Substitutions in a minibinder against a 23S rRNA methyltransferase

Target, from a Bacillota 23S rRNA methyltransferase: MAKTAGHQGILAKVASKDYYSVEDILKTARDLDEDPFILILNELTDPQNLGSIIRTADGMGAHGIIIPKNRACGITPTVAKISSGAVEYVKVARVTNIARTIDELKKEGLWIIGADAEGKNYFEVDLTGSIALVIGGEDKGLGKLVKQKCDILVRIPLRGRITSLNAAVAASILGYDILRQRITSHGQTI

Starting minibinder, 63 residues: MMTLAELKRYIKRLMKEYRRLKAKVARLGEGKVPEAERRRKEELLAEISILRPEKKRRVARAQ

Predicted complex (target, then binder):
């Protein structure tokens, strides 16, 4: 019977949770009178990474997360637990084709930023305005087509011997810099 | 001085042209795209980078 915190209420909410549309995510930004801030997770397969990113997306004020239907982890009770309940607040959309969805977001005025080792240092790039941040999967990163569809590529420079970061860590560093730039360009506090 | 509506349309036009040139470079390779177009692509990116924050500040002031 017993699950961790909030056992009966949490079970009922997770069981009834549906995916959102990309339009639902865009409407969330409009309702808050904010430029859209969207995370796109291309072929992210590890539930630990997805749950962690959902949790931090709530913290950074992202309006939603887009994942593909195939070759990707979806919302499960395990992911919901890892997110510490943030699935209640963060809209997740599932789409058939990430590259086509990127094209649609461009028509909505979003600037598409891809995380990639060949990119410019993230702190040298203007990340204000309507932004989709694209994080690649654990195995192949962004992939050729998705990489080509990004407007700008950014990297997290690494000074040590390890050549890559965990996908959730990268999403957190880059997403919090987007938040930082939004705050400083508006003169707002959180 | 542009109105906010004119600024929004101008930014969209710049973004569309930037994306067209970026796609051309990706398809043909840097060396097969004339230098003038490669330079124009970089100029568009720089201008977009200036104008997007300005649009955001003007939207905030109009509220």
């Amino acid at each position: 019977m017993a699950k961790t915190a909030g056992h009966q209420g949490i079970l009922a909410k997770v069981a009834s949770k549906d995916y959102y549309s990309v339009e639902d995510i865009l409407k969330t930004a409009r309702d808050l009178d904010e430029d859209p801030f969207i995370l796109i997770l291309n072929e992210l397969t590890d539930p630990q990474n997805l749950g962690s990113i959902i949790r931090t997306a709530d913290g950074m004020g992202a309006h939603g997360i887009i994942i593909p239907k195939n070759r990707a982890c979806g919302i499960t009770p395990t992911v919901a637990k890892i997110s510490s309940g943030a699935v209640e607040y963060v809209k997740v959309a599932r789409v058939t084709n990430i590259a086509r969805t990127i094209d649609e977001l461009k028509k909505e005025g979003l600037w598409i930023i891809g995380a990639d080792a060949e990119g410019k240092n993230y702190f040298e790039v203007d990340l204000t305005g309507s932004i989709a941040l694209v994080i690649g999967g654990e195995d192949k990163g962004l992939g050729k087509l998705v990489k080509q569809k990004c407007d700008i590529l950014v990297r997290i420079p690494l000074r040590g011997r390890i050549t890559s970061l965990n996908a959730a860590v990268a999403a957190s560093i880059l997403g919090y810099d987007i938040l930082r730039q939004r705050i400083t360009s508006h003169g707002q506090t959180i | 001085m542009m109105t906010l509506a004119e600024l929004k349309r101008y930014i969209k036009r710049l973004m569309k042209e930037y994306r067209r040139l970026k796609a051309k470079v990706a398809r043909l390779g840097e060396g097969k795209v004339p230098e003038a177009e490669r330079r124009r692509k970089e100029e568009l990116l720089a201008e977009i980078s200036i104008l997007r924050p300005e649009k955001k500040r003007r939207v905030a002031r109009a509220q």

The site centres on the target's Trp111, which lies in a strand, and includes loop residues such as Asp126, Thr128 and Asp151. Two binder helices lie against it. All structures here are computed models, and the binding outcomes are predicted from them rather than measured. Each mutant is made from and compared with the working design, the best so far, which is initially the starting sequence.

In helix 2, binder Arg52 rests against target Trp111 and hydrogen-bonds to the backbone of Thr128 and Ser130. Does R52P improve binding over the working design?

Result: No, predicted binding declines sharply, and no reliable pose emerges. Proline cannot supply those hydrogen bonds and probably distorts the helix.

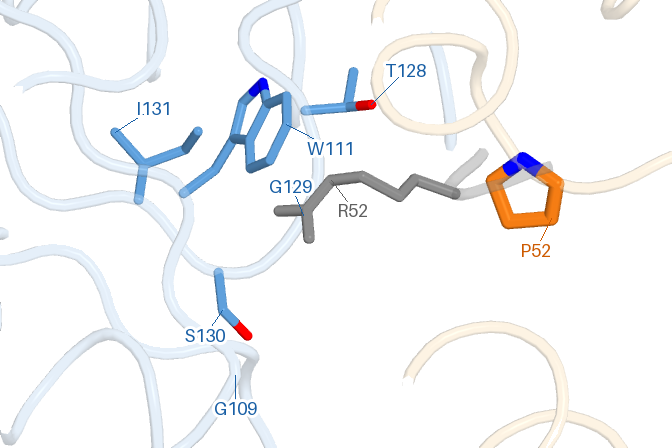
R52P overlaid on the earlier pose near target Trp111, Thr128 and Ser130, with the old side chain gray, the new one orange and target residues blue. Each close-up shows one of several predicted models, with close polar atoms joined by dashes; the text counts only contacts that most of the models share.

Binder Ser49, also in helix 2, only grazes target Asp126. Would the S49K mutant bind more weakly or more strongly?

Result: Much more weakly, the prediction says, and its placement is uncertain. Lysine might seem suited to a nearby aspartate, so the contacts do not explain this loss.

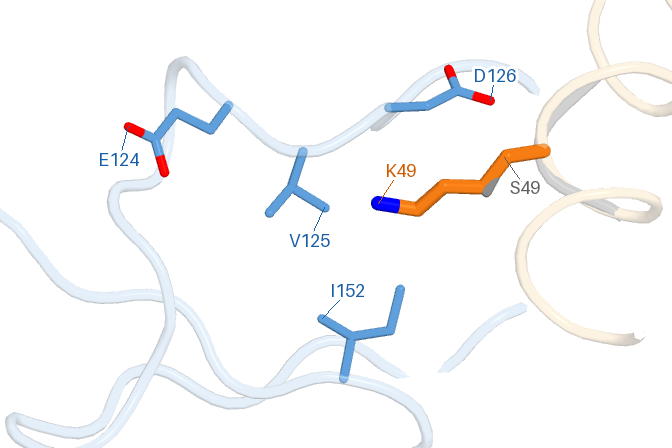
S49K overlaid on the earlier pose near target Glu124, Asp126 and Ile152.

Binder Val25, in helix 1, has no consistent contact with the target. Does V25A cost anything in binding?

Result: No, predicted binding holds. Alanine makes no lasting contact either, which probably explains the tie. The working design keeps valine.

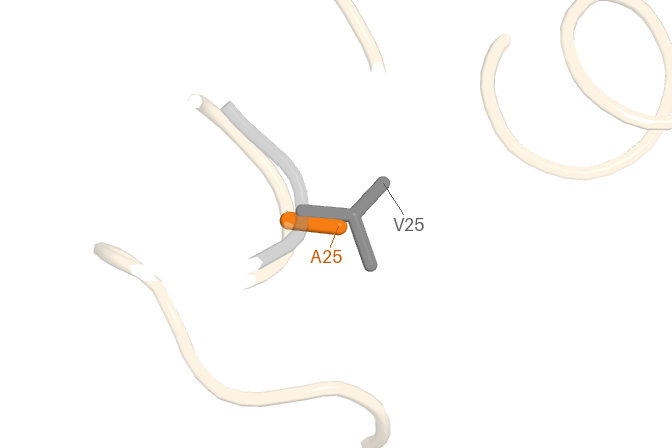
V25A, with no target residue close enough to draw.

Binder Ile48, in helix 2, leans on target Trp111. How is binding affected by I48L?

Result: Negatively, with a large predicted loss and no dependable pose. Both side chains are hydrophobic and equal in size, so the fit against the ring may depend on isoleucine's branching.

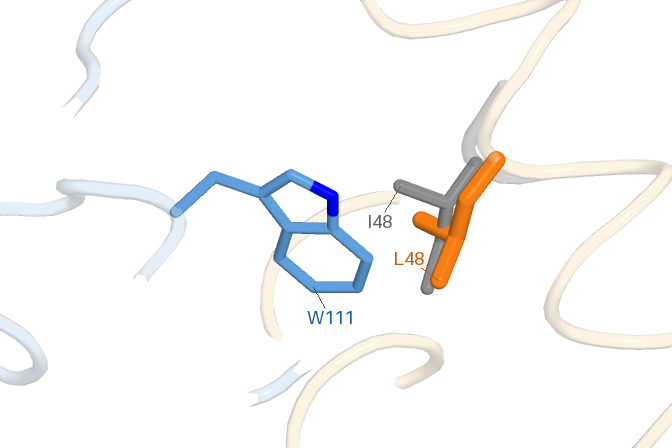
I48L beside target Trp111.

R52L puts leucine in place of the binder arginine that touches target Trp111, Thr128 and Ser130. If built, would this mutant beat the working design?

Result: Probably not; it is predicted to fall far short and cannot be placed with confidence. Leucine suits a helix, so the loss it shares with proline suggests that arginine's reach and hydrogen bonding matter.

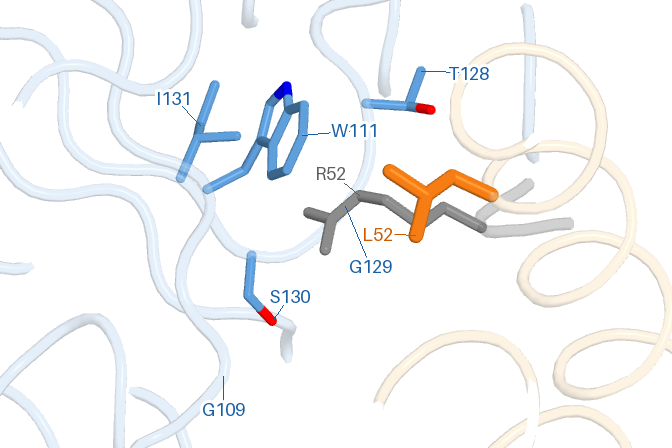
R52L near target Trp111, Thr128 and Ser130.

Binder Arg19, in helix 1, forms a salt bridge with target Asp151, hydrogen-bonds to the Leu110 backbone, and touches Trp111 and the like-charged Lys106. If the budget covers only mutants that improve binding, does R19K qualify?

Result: It does not; predicted binding drops steeply, leaving the pose unsettled. Lysine keeps the charge but probably cannot engage both Asp151 and Leu110 as arginine's broad guanidinium group does.

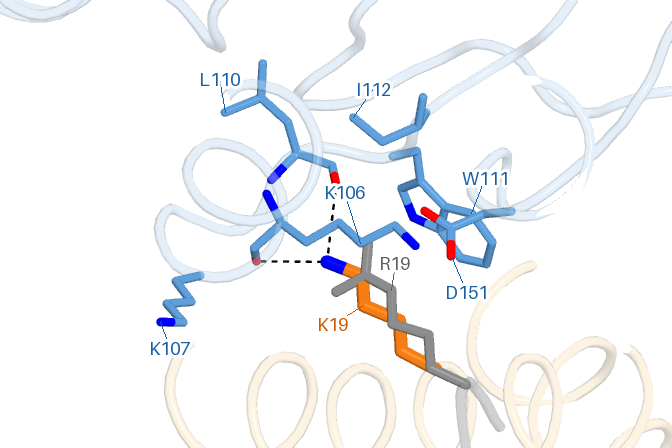
R19K near target Lys106, Leu110, Trp111 and Asp151.

S49Q lengthens the binder serine that brushes target Asp126. Does this substitution improve on the working design?

Result: Yes, predicted binding improves. Gln49 packs against Asp126, and binder Tyr18 gains packing against target Asp151. A longer, neutral polar side chain seems to fill the gap better. S49Q is carried forward.

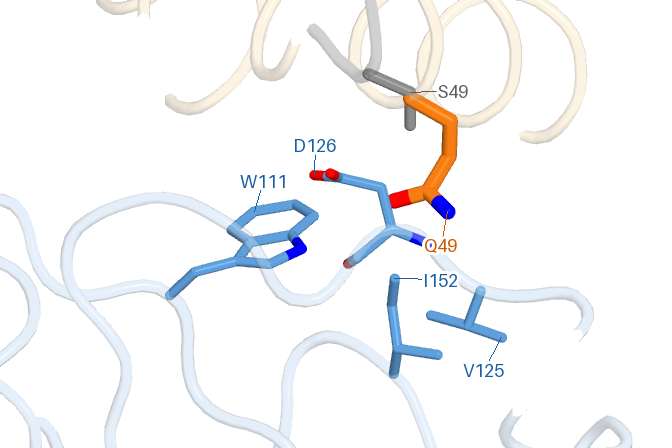
S49Q near target Val125, Asp126 and Ile152.

R19V replaces the binder arginine linking target Asp151 and Leu110 with a small hydrophobic residue. Would binding be weaker or stronger?

Result: Far weaker in the prediction, with no trustworthy pose. Valine can form neither the salt bridge nor the side-chain hydrogen bond, which likely accounts for the loss.

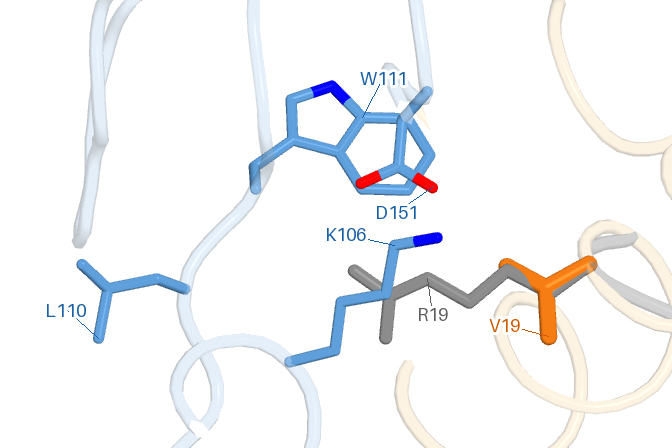
R19V overlaid on the earlier pose near target Lys106, Leu110, Trp111 and Asp151.

Binder Ala26, in helix 1, sits against target Gln148. Does A26T carry a cost in binding?

Result: No, computed binding stays about level. Threonine touches Gln148 too, and its hydroxyl apparently adds nothing useful. Alanine stays.

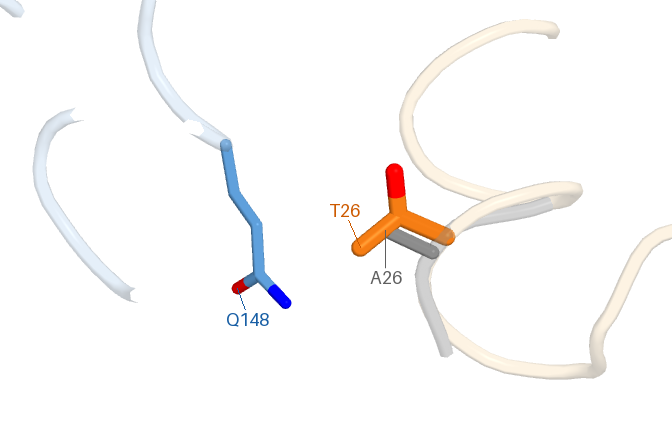
A26T beside target Gln148.

A26N puts an amide at that same binder position, where alanine meets target Gln148. How is binding affected?

Result: Positively, by prediction. Asn26 keeps the packing and adds a hydrogen bond to the Gln148 backbone. Threonine makes no such bond, so it is the likely source of the gain. A26N joins S49Q in the working design.

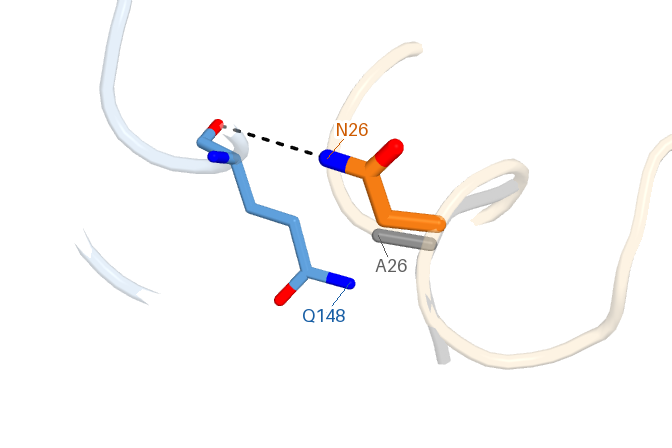
A26N beside target Gln148.

Binder Arg27, in helix 1, makes no stable target contact. Would the charge-reversed R27E mutant beat the working design?

Result: Probably not; they are predicted to be about even. Glutamate also finds no steady partner, so charge here seems to matter little. Arginine is retained.

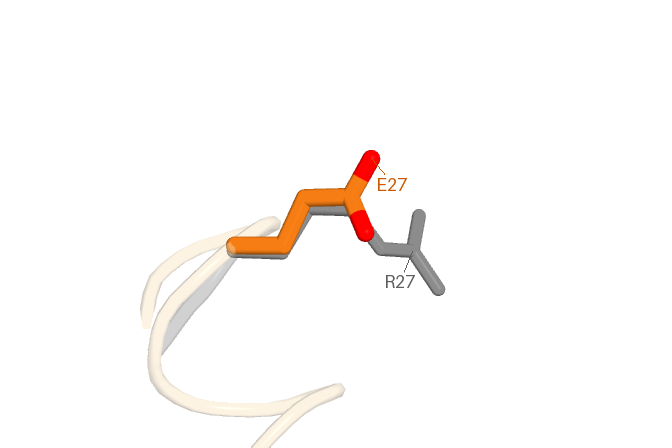
R27E, with no target residue near enough to show.

Binder Arg57, in helix 2, makes only glancing contact with target Ser185. Does R57V earn a place on a budget reserved for better binders?

Result: It does not; predicted binding falls a long way, and the pose becomes unreliable. So light a contact does not explain this, though valine's low helix propensity may contribute.

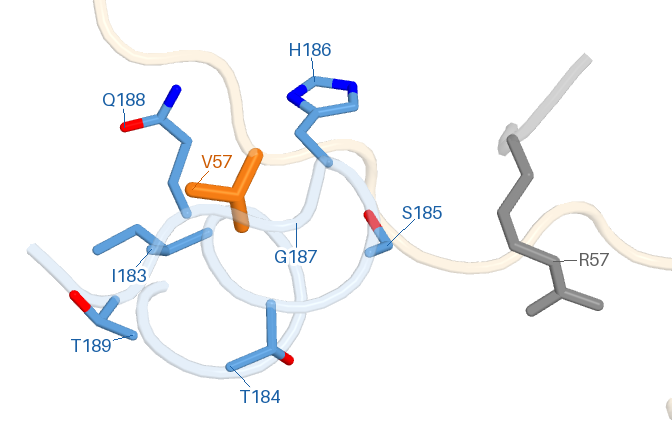
R57V overlaid on the earlier pose near target Thr184, Ser185 and His186.

R19W brings an aromatic ring to where binder Arg19 meets target Lys106, Leu110, Trp111 and Asp151. Does binding improve?

Result: No, modelled binding declines greatly, with no convincing pose. Together with lysine and valine, tryptophan suggests that neither charge nor hydrophobic bulk alone replaces arginine's polar contacts.

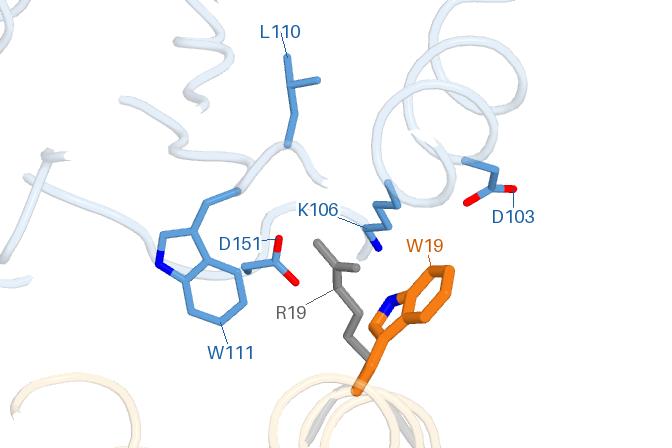
R19W overlaid on the earlier pose near target Lys106, Leu110, Trp111 and Asp151.

Binder Gln49 now lies against target Asp126. Would the Q49H mutant bind more weakly or more strongly?

Result: It is expected to bind far more weakly. His49 only skims target Asp126 and Ile152, while binder Leu45 loses its packing with Ile152 and binder Arg52 its hydrogen bond to the target's Ser130 backbone. The rigid ring may unseat helix 2.

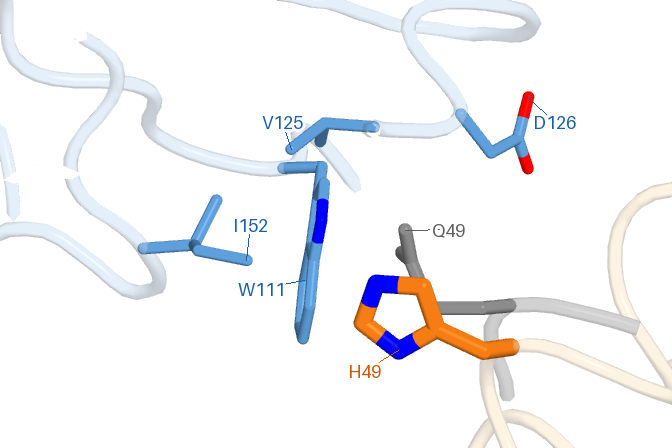
Q49H near target Val125, Asp126 and Ile152.

Binder Met15, in helix 1, contacts target Trp111. Does M15I cost any binding?

Result: No, it brings a predicted gain. Ile15 still meets Trp111, although binder Arg19 stops packing against that ring and binder Arg52 loses its bond to the target's Ser130 backbone. The contacts do not explain the gain; perhaps the less flexible isoleucine fits better. M15I is carried forward.

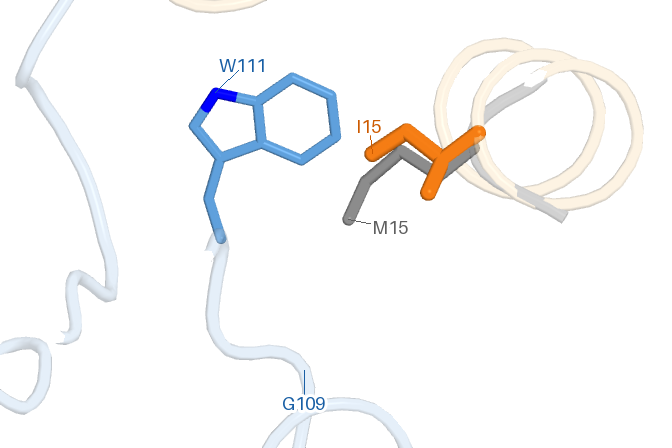
M15I near target Gly109 and Trp111.

Binder Lys56, in helix 2, forms a salt bridge with target Asp35 and touches Thr128 and Ser185. How does K56T affect binding?

Result: Positively, in the model. Thr56 packs against Thr128 and hydrogen-bonds to it. The salt bridge goes, as does the packing of binder Gln49 against target Asp126. A hydrogen bond from a short side chain may be worth more here than a flexible charge pair. K56T is kept.

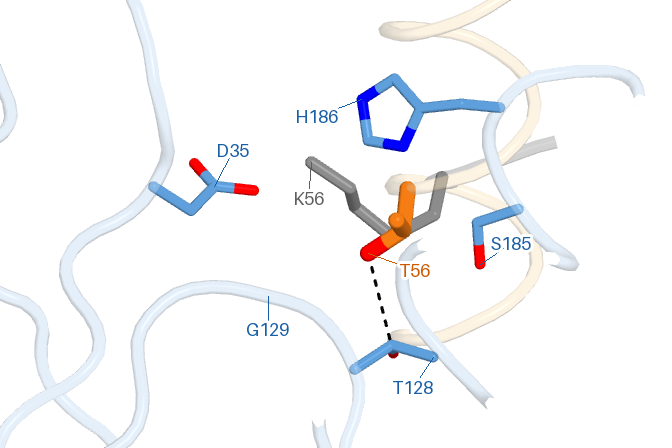
K56T near target Asp35, Thr128 and Ser185.

The best design overall combines M15I, A26N, S49Q and K56T. It is predicted to bind far better than the start, and its interface is modelled with confidence.

Its sequence: MMTLAELKRYIKRLIKEYRRLKAKVNRLGEGKVPEAERRRKEELLAEIQILRPEKTRRVARAQ

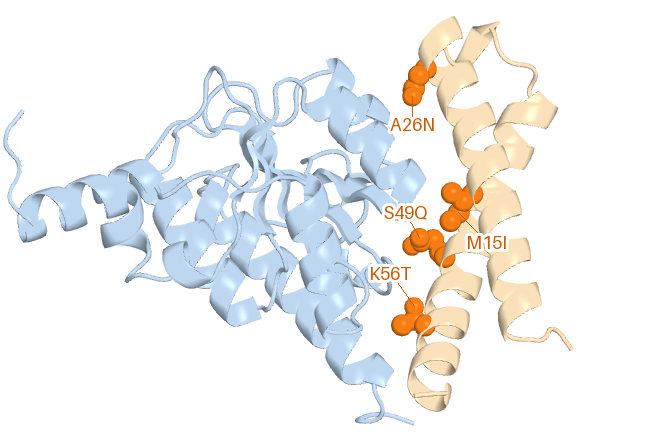
The final complex, with the target pale blue, the binder pale orange and side chains that differ from the start as orange spheres.

The predictions favor a binder that surrounds target Trp111 with hydrophobic side chains, supplied here by Ile15, Tyr18, Leu45 and Ile48. Shape appears to count, since isoleucine is preferred to methionine at 15 and to leucine at 48. They also favor arginine at binder position 19, reaching target Asp151 and the Leu110 backbone, and at 52, reaching Asp126 and the Thr128 backbone.

Around this core, the favored side chains make hydrogen bonds, mostly to the target's backbone: binder Tyr18 to Asp151, Lys22 to Gln148 and Cys150, Asn26 to Gln148, and Gln49 to Asp126. Binder Thr56 adds one to target Thr128. The predictions argue against replacing binder Arg19 or Arg52, and against leucine at 48, lysine or histidine at 49 and valine at 57. The substitutions tried at 25 and 27, which lack steady target contact, make little predicted difference.